Client: My target is a bacterial cupin domain-containing protein, or possibly one domain of it. Its sequence is: MESFVVKRNACSHHEIFPGVHIYTAAGEAMMLSLVEFDPGAVVESHSHPHEQVGLLLEGELTFTIGDHQETVQPGDMWRIPGGVVHSAVAGDQPVKALDVFHPIREDYL

The starting binder is a nanobody with this sequence: DVQLVESGGGLVQPGGSLRLSCAASESGFIDGPMAWYRQGPGEQRELVAVILPSDRANYADSVKGRFTISRDNAKNMVYLLMSNLRPEDTAVYYCNRVGSTPWGQGTQVTVSS

Backbone model:
Amino acid sequence: MESFVVKRNACSHHEIFPGVHIYTAAGEAMMLSLVEFDPGAVVESHSHPHEQVGLLLEGELTFTIGDHQETVQPGDMWRIPGGVVHSAVAGDQPVKALDVFHPIREDYL
Amino acid sequence: DVQLVESGGGLVQPGGSLRLSCAASESGFIDGPMAWYRQGPGEQRELVAVILPSDRANYADSVKGRFTISRDNAKNMVYLLMSNLRPEDTAVYYCNRVGSTPWGQGTQVTVSS
Repeated sequence: MESFVVKRNACSHHEIFPGVHIYTAAGEAMMLSLVEFDPGAVVESHSHPHEQVGLLLEGELTFTIGDHQETVQPGDMWRIPGGVVHSAVAGDQPVKALDVFHPIREDYL
Repeated sequence: DVQLVESGGGLVQPGGSLRLSCAASESGFIDGPMAWYRQGPGEQRELVAVILPSDRANYADSVKGRFTISRDNAKNMVYLLMSNLRPEDTAVYYCNRVGSTPWGQGTQVTVSS
């Protein structure tokens, strides 16, 4: 039987950009992605068909979503429609964030 | 619309140095995270260096120790000091705020023996 609880060390791990690490677990329709940024690490501009929502857990993160750029603080949330170009830059401290994707990102399994 | 003007490129021998400059047309534009990018022939534009609002900088591994990004907020200018240049540094160099879509025309850097 598959475990209902996915322990941190059982998550899939990827370094998706230099200094940007994700730890993922997926259900049937949704995927959690815990994201860790080294200070100053950049998620370069990209898009994907998956809807992405999330929140900042630690540090400061500057998001660009479409034409809008904003620095978010812990507890702030984002919602990025599928197909919208976005990027992010970590501030001077390590960043932890949580993203949720729908549908599952197959490339993050 | 913000206009970005890169300058300071040229032809240089391997081991040489250049200082690139970037002027932004709007006050305060460079207060955000700024970066230099480069694009070689037939290649995608790649991130070379980023400078945070705090003036902390990160560099691509290929240029670490050889390039220095800096800015002067009072003059609304961003700089890239390039030293110990190699033929593989040949590219058109662009500056921009991270995530911004308007691009300047860039400045050509050519490193040849």

Where does it sit on the target?

Consultant: On a patch of strands and neighbouring loops. Numbering runs sequentially along each chain, with no antibody scheme. The binder's CDR2 meets target P39, G40, G91 and D92, while its framework residues L47 and V50 rest against target V42. Binder P33 in CDR1 and V98 in CDR3 lie against target V89, and CDR3 also hydrogen bonds to target Q69. The structures, and every gain, loss or lack of change, are computed estimates rather than measurements.

Client: What does S54M do to the starting design?

Consultant: Binder S54, in CDR2, hydrogen bonds to target D92. The swap is expected to hurt badly. The variant has no reliable predicted placement, so its contacts are unknown. Methionine lacks a hydroxyl to offer the carboxylate, which may account for the loss.

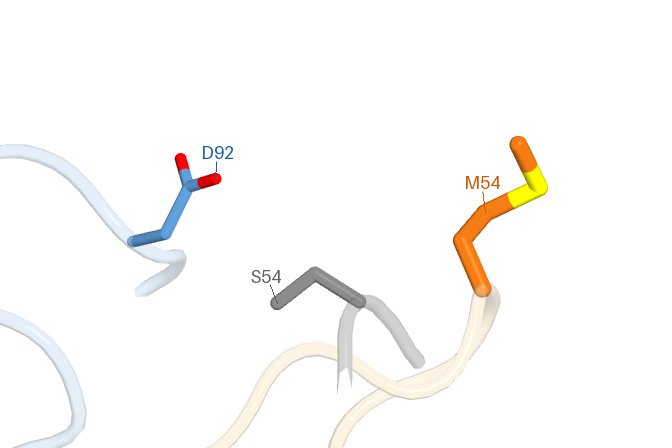
S54M beside target D92, with the old side chain in gray, the new one in orange and the target in blue. These views use one predicted model apiece and draw its polar contacts as dashes; a bond that most other predictions lack is treated as absent in the text.

Client: What about G99L?

Consultant: Binder G99, in CDR3, only grazes target S45, T64 and S87. Leucine is expected to hurt a great deal, and no dependable binding arrangement emerges. There may be too little room for a side chain, or the loop may need glycine's flexibility.

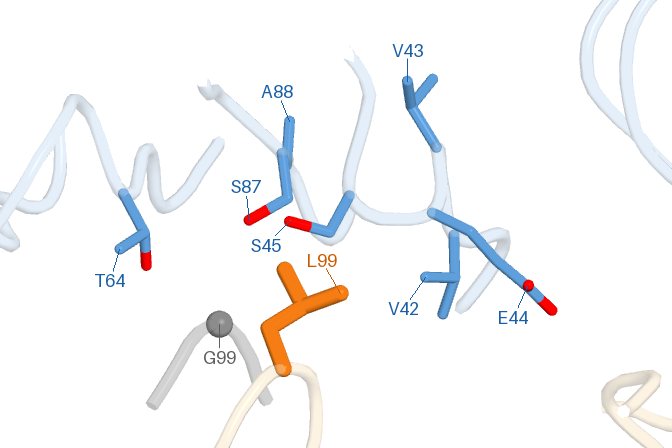
G99L with nearby target residues, including S45, T64 and S87.

Client: And G99Y?

Consultant: This puts an aromatic ring where glycine brushes those same target residues. It is expected to hurt severely, leaving the nanobody's position uncertain. Light contact need not mean that a pocket is waiting to be filled.

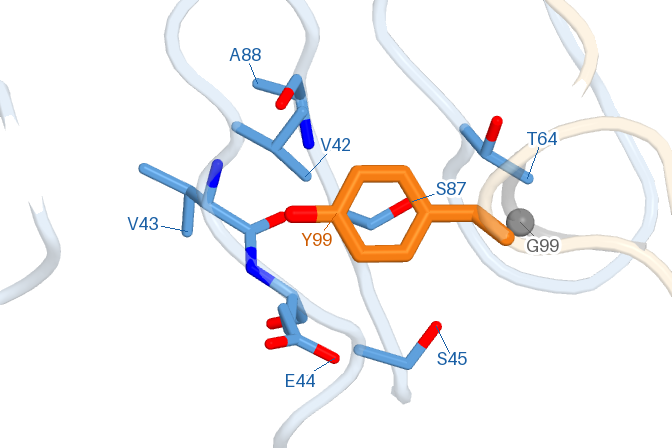
G99Y laid onto the earlier design's pose, near target S45, T64 and S87.

Client: How does G99I fare?

Consultant: Trading glycine's faint contact with target S45, T64 and S87 for isoleucine is also expected to hurt heavily. No trustworthy complex results. Isoleucine branches close to the backbone, so it could restrict the loop's shape as well as add bulk.

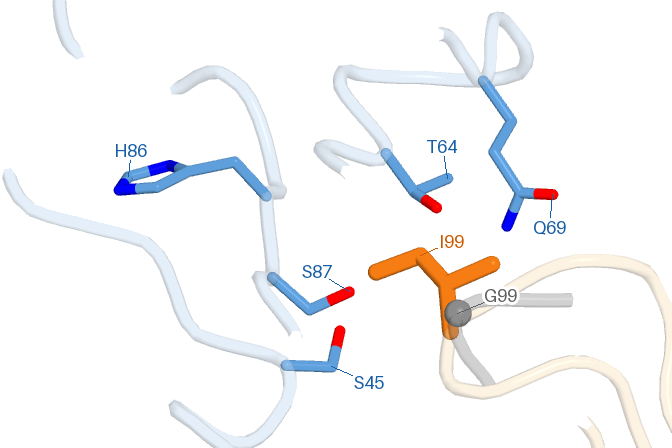
G99I among target S45, T64, Q69, H86 and S87.

Client: What happens next door, with V98Y?

Consultant: Binder V98 lies against target V89, and its backbone hydrogen bonds to target Q69. Tyrosine is expected to hurt greatly. Its contacts cannot be assigned, but a large ring in place of compact valine might push that backbone away from its partner.

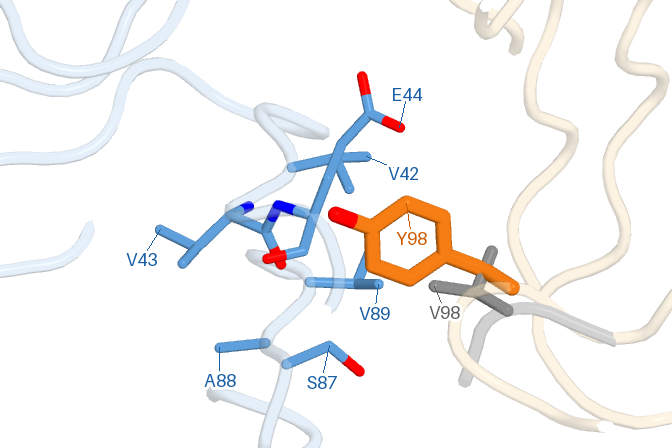
V98Y laid onto the earlier design's pose, near target V42, S87 and V89.

Client: Back in CDR2, what about L52F?

Consultant: Binder L52 nestles against target G40, G91 and D92. This swap is expected to hurt sharply, and the variant finds no convincing seat. Glycines let a side chain approach the target backbone closely, and a rigid ring probably fits that surface less well than leucine.

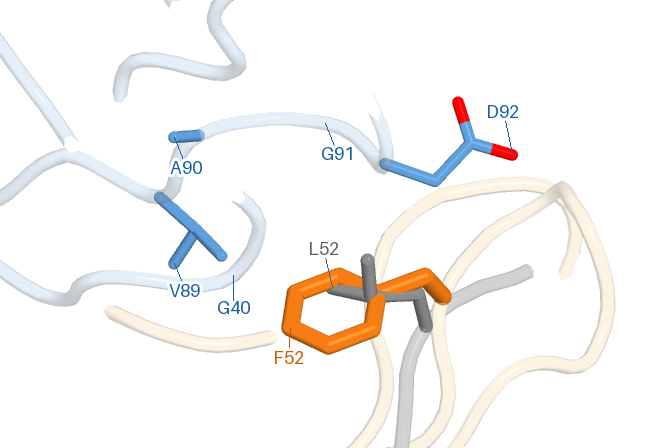
L52F facing target G40, V89, A90, G91 and D92.

Client: And S54F?

Consultant: It replaces the serine that hydrogen bonds to target D92, and is expected to hurt a lot. The binding geometry is unresolved. Like methionine, phenylalanine would put nonpolar bulk beside a charged group, a plausible reason for both results.

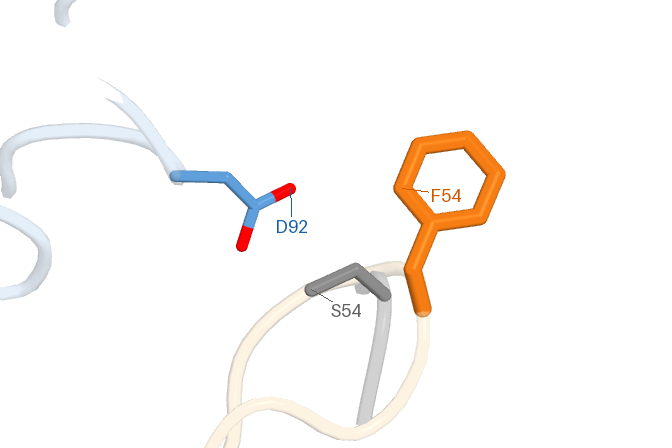
S54F laid onto the earlier design's pose, beside target D92.

Client: What does a charged swap, G99R, do?

Consultant: The target residues that glycine skims, S45, T64 and S87, are all polar. Arginine is nevertheless expected to hurt badly, again with no credible placement. Since charged and hydrophobic replacements fare alike, size or backbone shape seems the likelier problem.

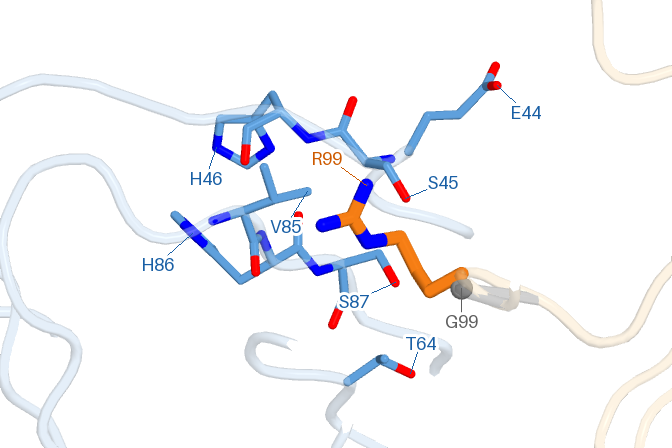
G99R laid onto the earlier design's pose, near target E44, S45, T64 and S87.

Client: How about L52P?

Consultant: Proline replaces the leucine resting on target G40, G91 and D92. That is expected to hurt severely, and no clear interface is predicted. Proline has less reach and constrains the backbone, so it may distort CDR2. The starting design remains the current lead.

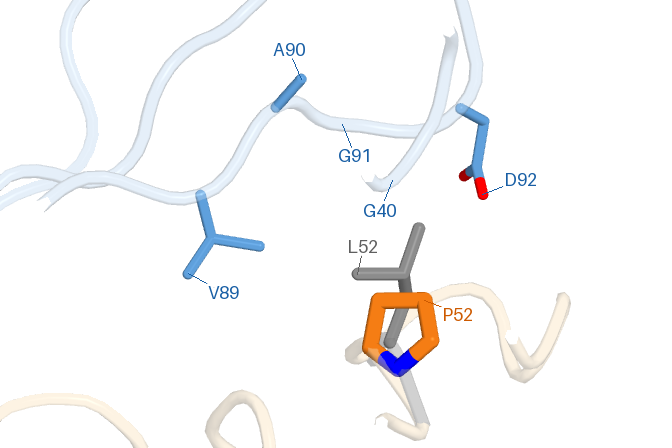
L52P laid onto the earlier design's pose, near target G40, G91 and D92.

Client: What comes of N58R?

Consultant: Binder N58, in CDR2, hydrogen bonds to the backbone of target P39 and G40 and leans on G40. Arginine is expected to help, and this variant becomes the current lead. R58 forms a salt bridge with target D38 and lies along G40 and A41, while binder R56 loses its salt bridge to target D92. Arginine's length probably lets it cover this surface and still bring its charge to the acid.

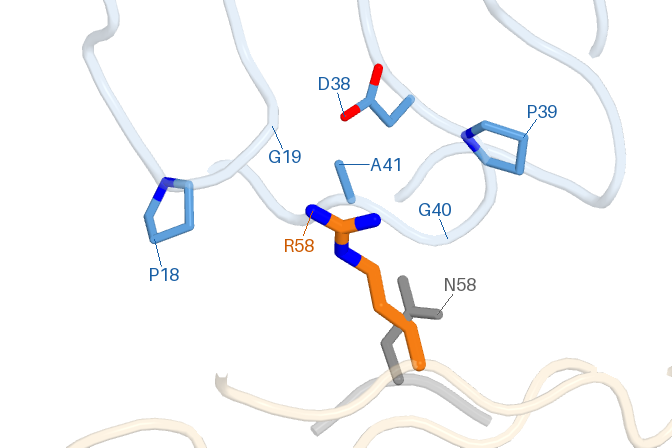
N58R with target P18, G19, D38, P39, G40 and A41.

Client: With N58R carried forward, what does S54N do?

Consultant: Serine's partner is still target D92. Asparagine, though also polar, is expected to hurt greatly. N54 keeps a hydrogen bond to D92, and binder R56 regains its salt bridge there, so the contacts do not explain the drop. Serine's small size may matter alongside its bonding.

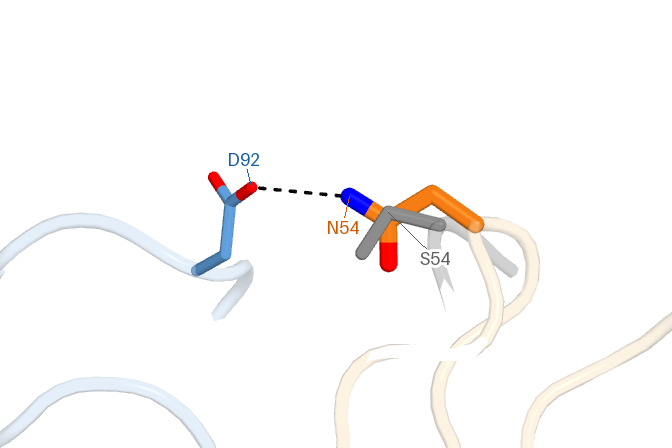
S54N next to target D92.

Client: And G99L on this new background?

Consultant: Glycine still makes only glancing contact with target S45, T64 and S87. Once more, leucine is expected to hurt heavily, with no reliable docking arrangement. The change in CDR2 apparently does nothing to relax this constraint in CDR3.

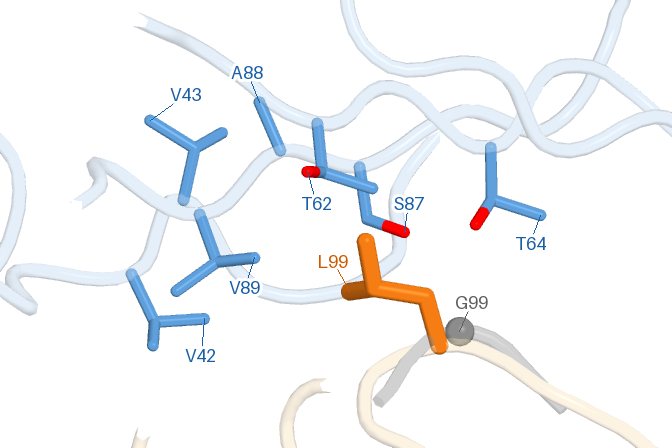
G99L with surrounding target residues, including V42, T62, T64, S87 and V89.

Client: What about R97Y?

Consultant: Binder R97, in CDR3, hydrogen bonds to target Q69. The swap is expected to hurt, though less drastically than the other losses so far. Y97 makes no lasting contact with the target. Elsewhere, binder L47 picks up target E44 and binder R56 bridges to D92 again, but these gains seemingly fail to offset the missing bond.

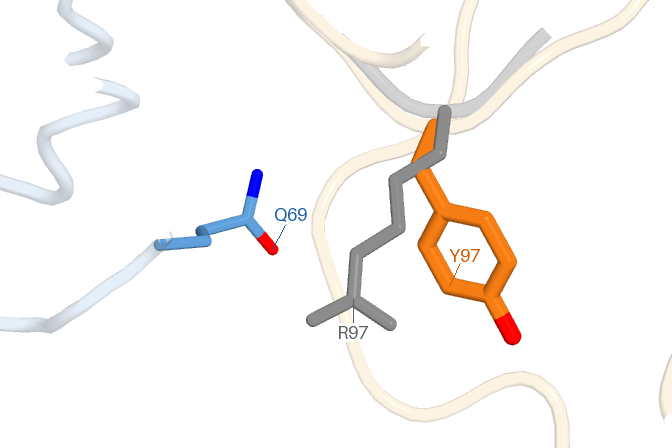
R97Y beside target Q69.

Client: And a smaller residue there, R97T?

Consultant: This also replaces the arginine bonded to target Q69, and it is expected to hurt badly. T97 bonds to Q69 through its backbone, while the backbone of binder V98 switches from target Q69 to S87. Binder R56 recovers its bridge to target D92. The exchange of partners suggests that CDR3 slips into a less favorable position.

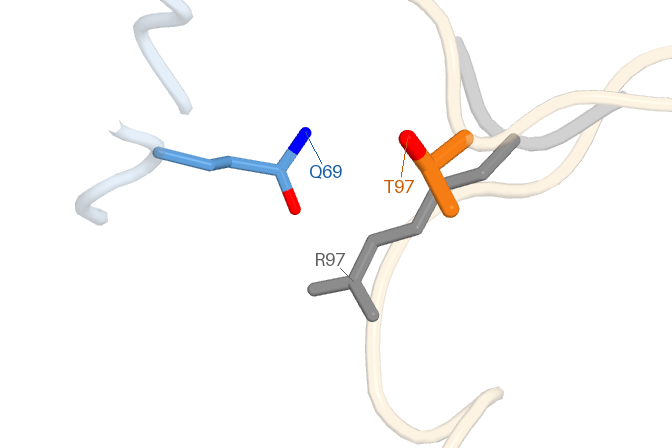
R97T beside target Q69.

Client: How does R58Y compare with the current lead?

Consultant: Binder R58 pairs with target D38 and covers G40 and A41. Tyrosine is expected to hurt a great deal, and the variant's placement becomes unreliable. A neutral ring cannot form the salt bridge, and may also fit worse than either arginine or the original asparagine.

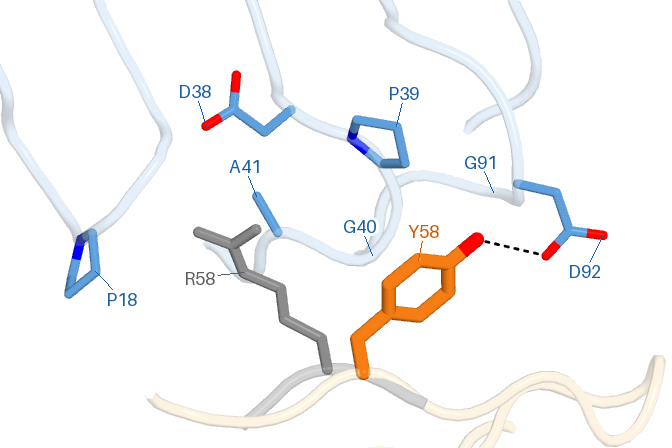
R58Y with nearby target residues, including D38, P39, G40 and A41.

Client: What does R56F do?

Consultant: In the current lead, binder R56 in CDR2 rests against target P39 and D92 without a salt bridge. Phenylalanine is expected to help, so the current lead now carries both R56F and N58R. F56 contacts target P39, G40 and D92, while binder L52 gives up its contact with G40. A flat ring probably suits the proline and neighbouring glycine better than a flexible chain with an unpaired charge.

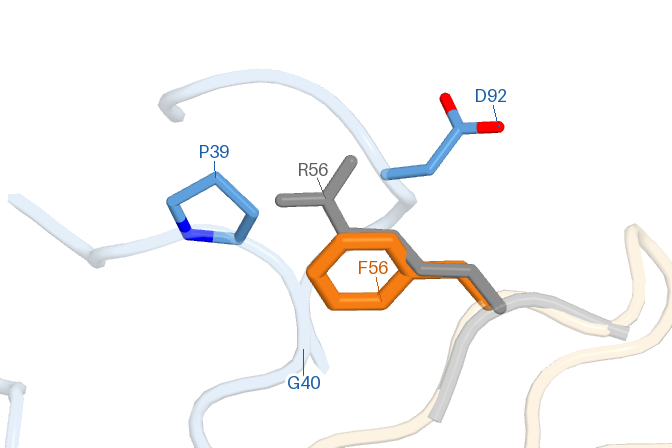
R56F against target P39, G40 and D92.

Client: And F56W from there?

Consultant: Binder F56 sits on target P39, G40 and D92. Enlarging its ring is expected to hurt severely. W56 touches the same residues, but binder V50 loses target V42, and binder R58 loses its salt bridge to target D38. The extra bulk may shift the nanobody enough to disturb those contacts.

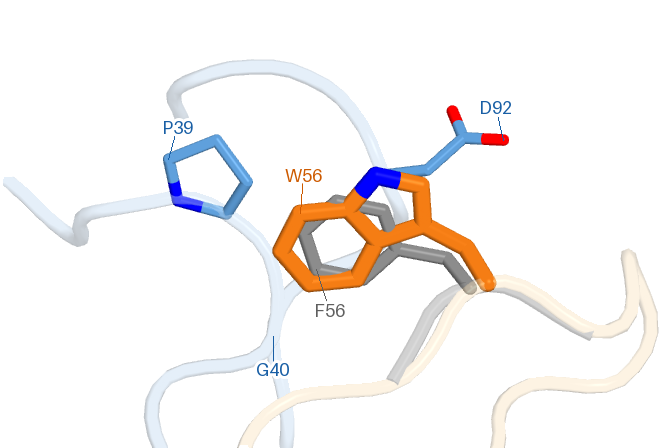
F56W against target P39, G40 and D92.

Client: Which design comes out best overall?

Consultant: The one carrying R56F and N58R. Together these swaps are expected to help greatly relative to the start, and the interface is predicted with confidence. Its sequence is: DVQLVESGGGLVQPGGSLRLSCAASESGFIDGPMAWYRQGPGEQRELVAVILPSDFARYADSVKGRFTISRDNAKNMVYLLMSNLRPEDTAVYYCNRVGSTPWGQGTQVTVSS

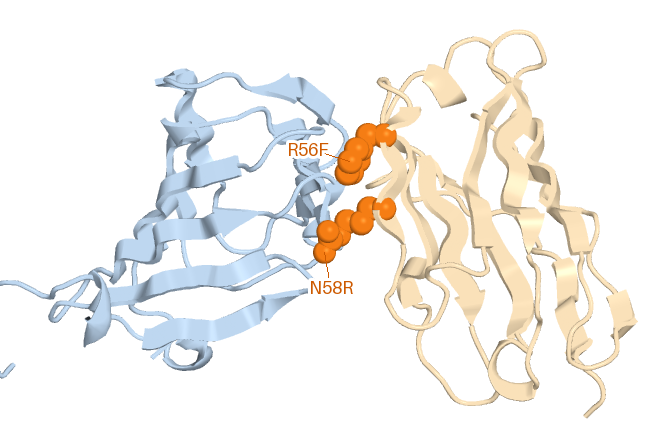
The whole final complex, with the target in pale blue, the binder in pale orange and the side chains that differ from the start as orange spheres.

Client: So what does this target want from a binder?

Consultant: The predictions favor a CDR2 fitted closely around the target's loops. At binder position 58 they favor arginine, which in the final design pairs with target D38, hydrogen bonds to the P39 backbone and lies along G40 and A41. Alongside it, they favor phenylalanine at 56 over target P39 and G40, leucine at 52 against G91 and D92, and a small serine at 54 bonding to D92.

In CDR3, they favor arginine at 97 and compact valine at 98, both bonded to target Q69, followed by glycine at 99. Binder P33, L47 and V50 supply hydrophobic contact with target V89 and V42, though no variant tests alternatives there.

They argue against bulky side chains at 99, larger residues at 54, phenylalanine or proline at 52, tryptophan at 56, threonine at 97, and tyrosine at 58, 97 or 98. On this surface, predicted binding appears to depend on matching each side chain's size as much as its chemistry.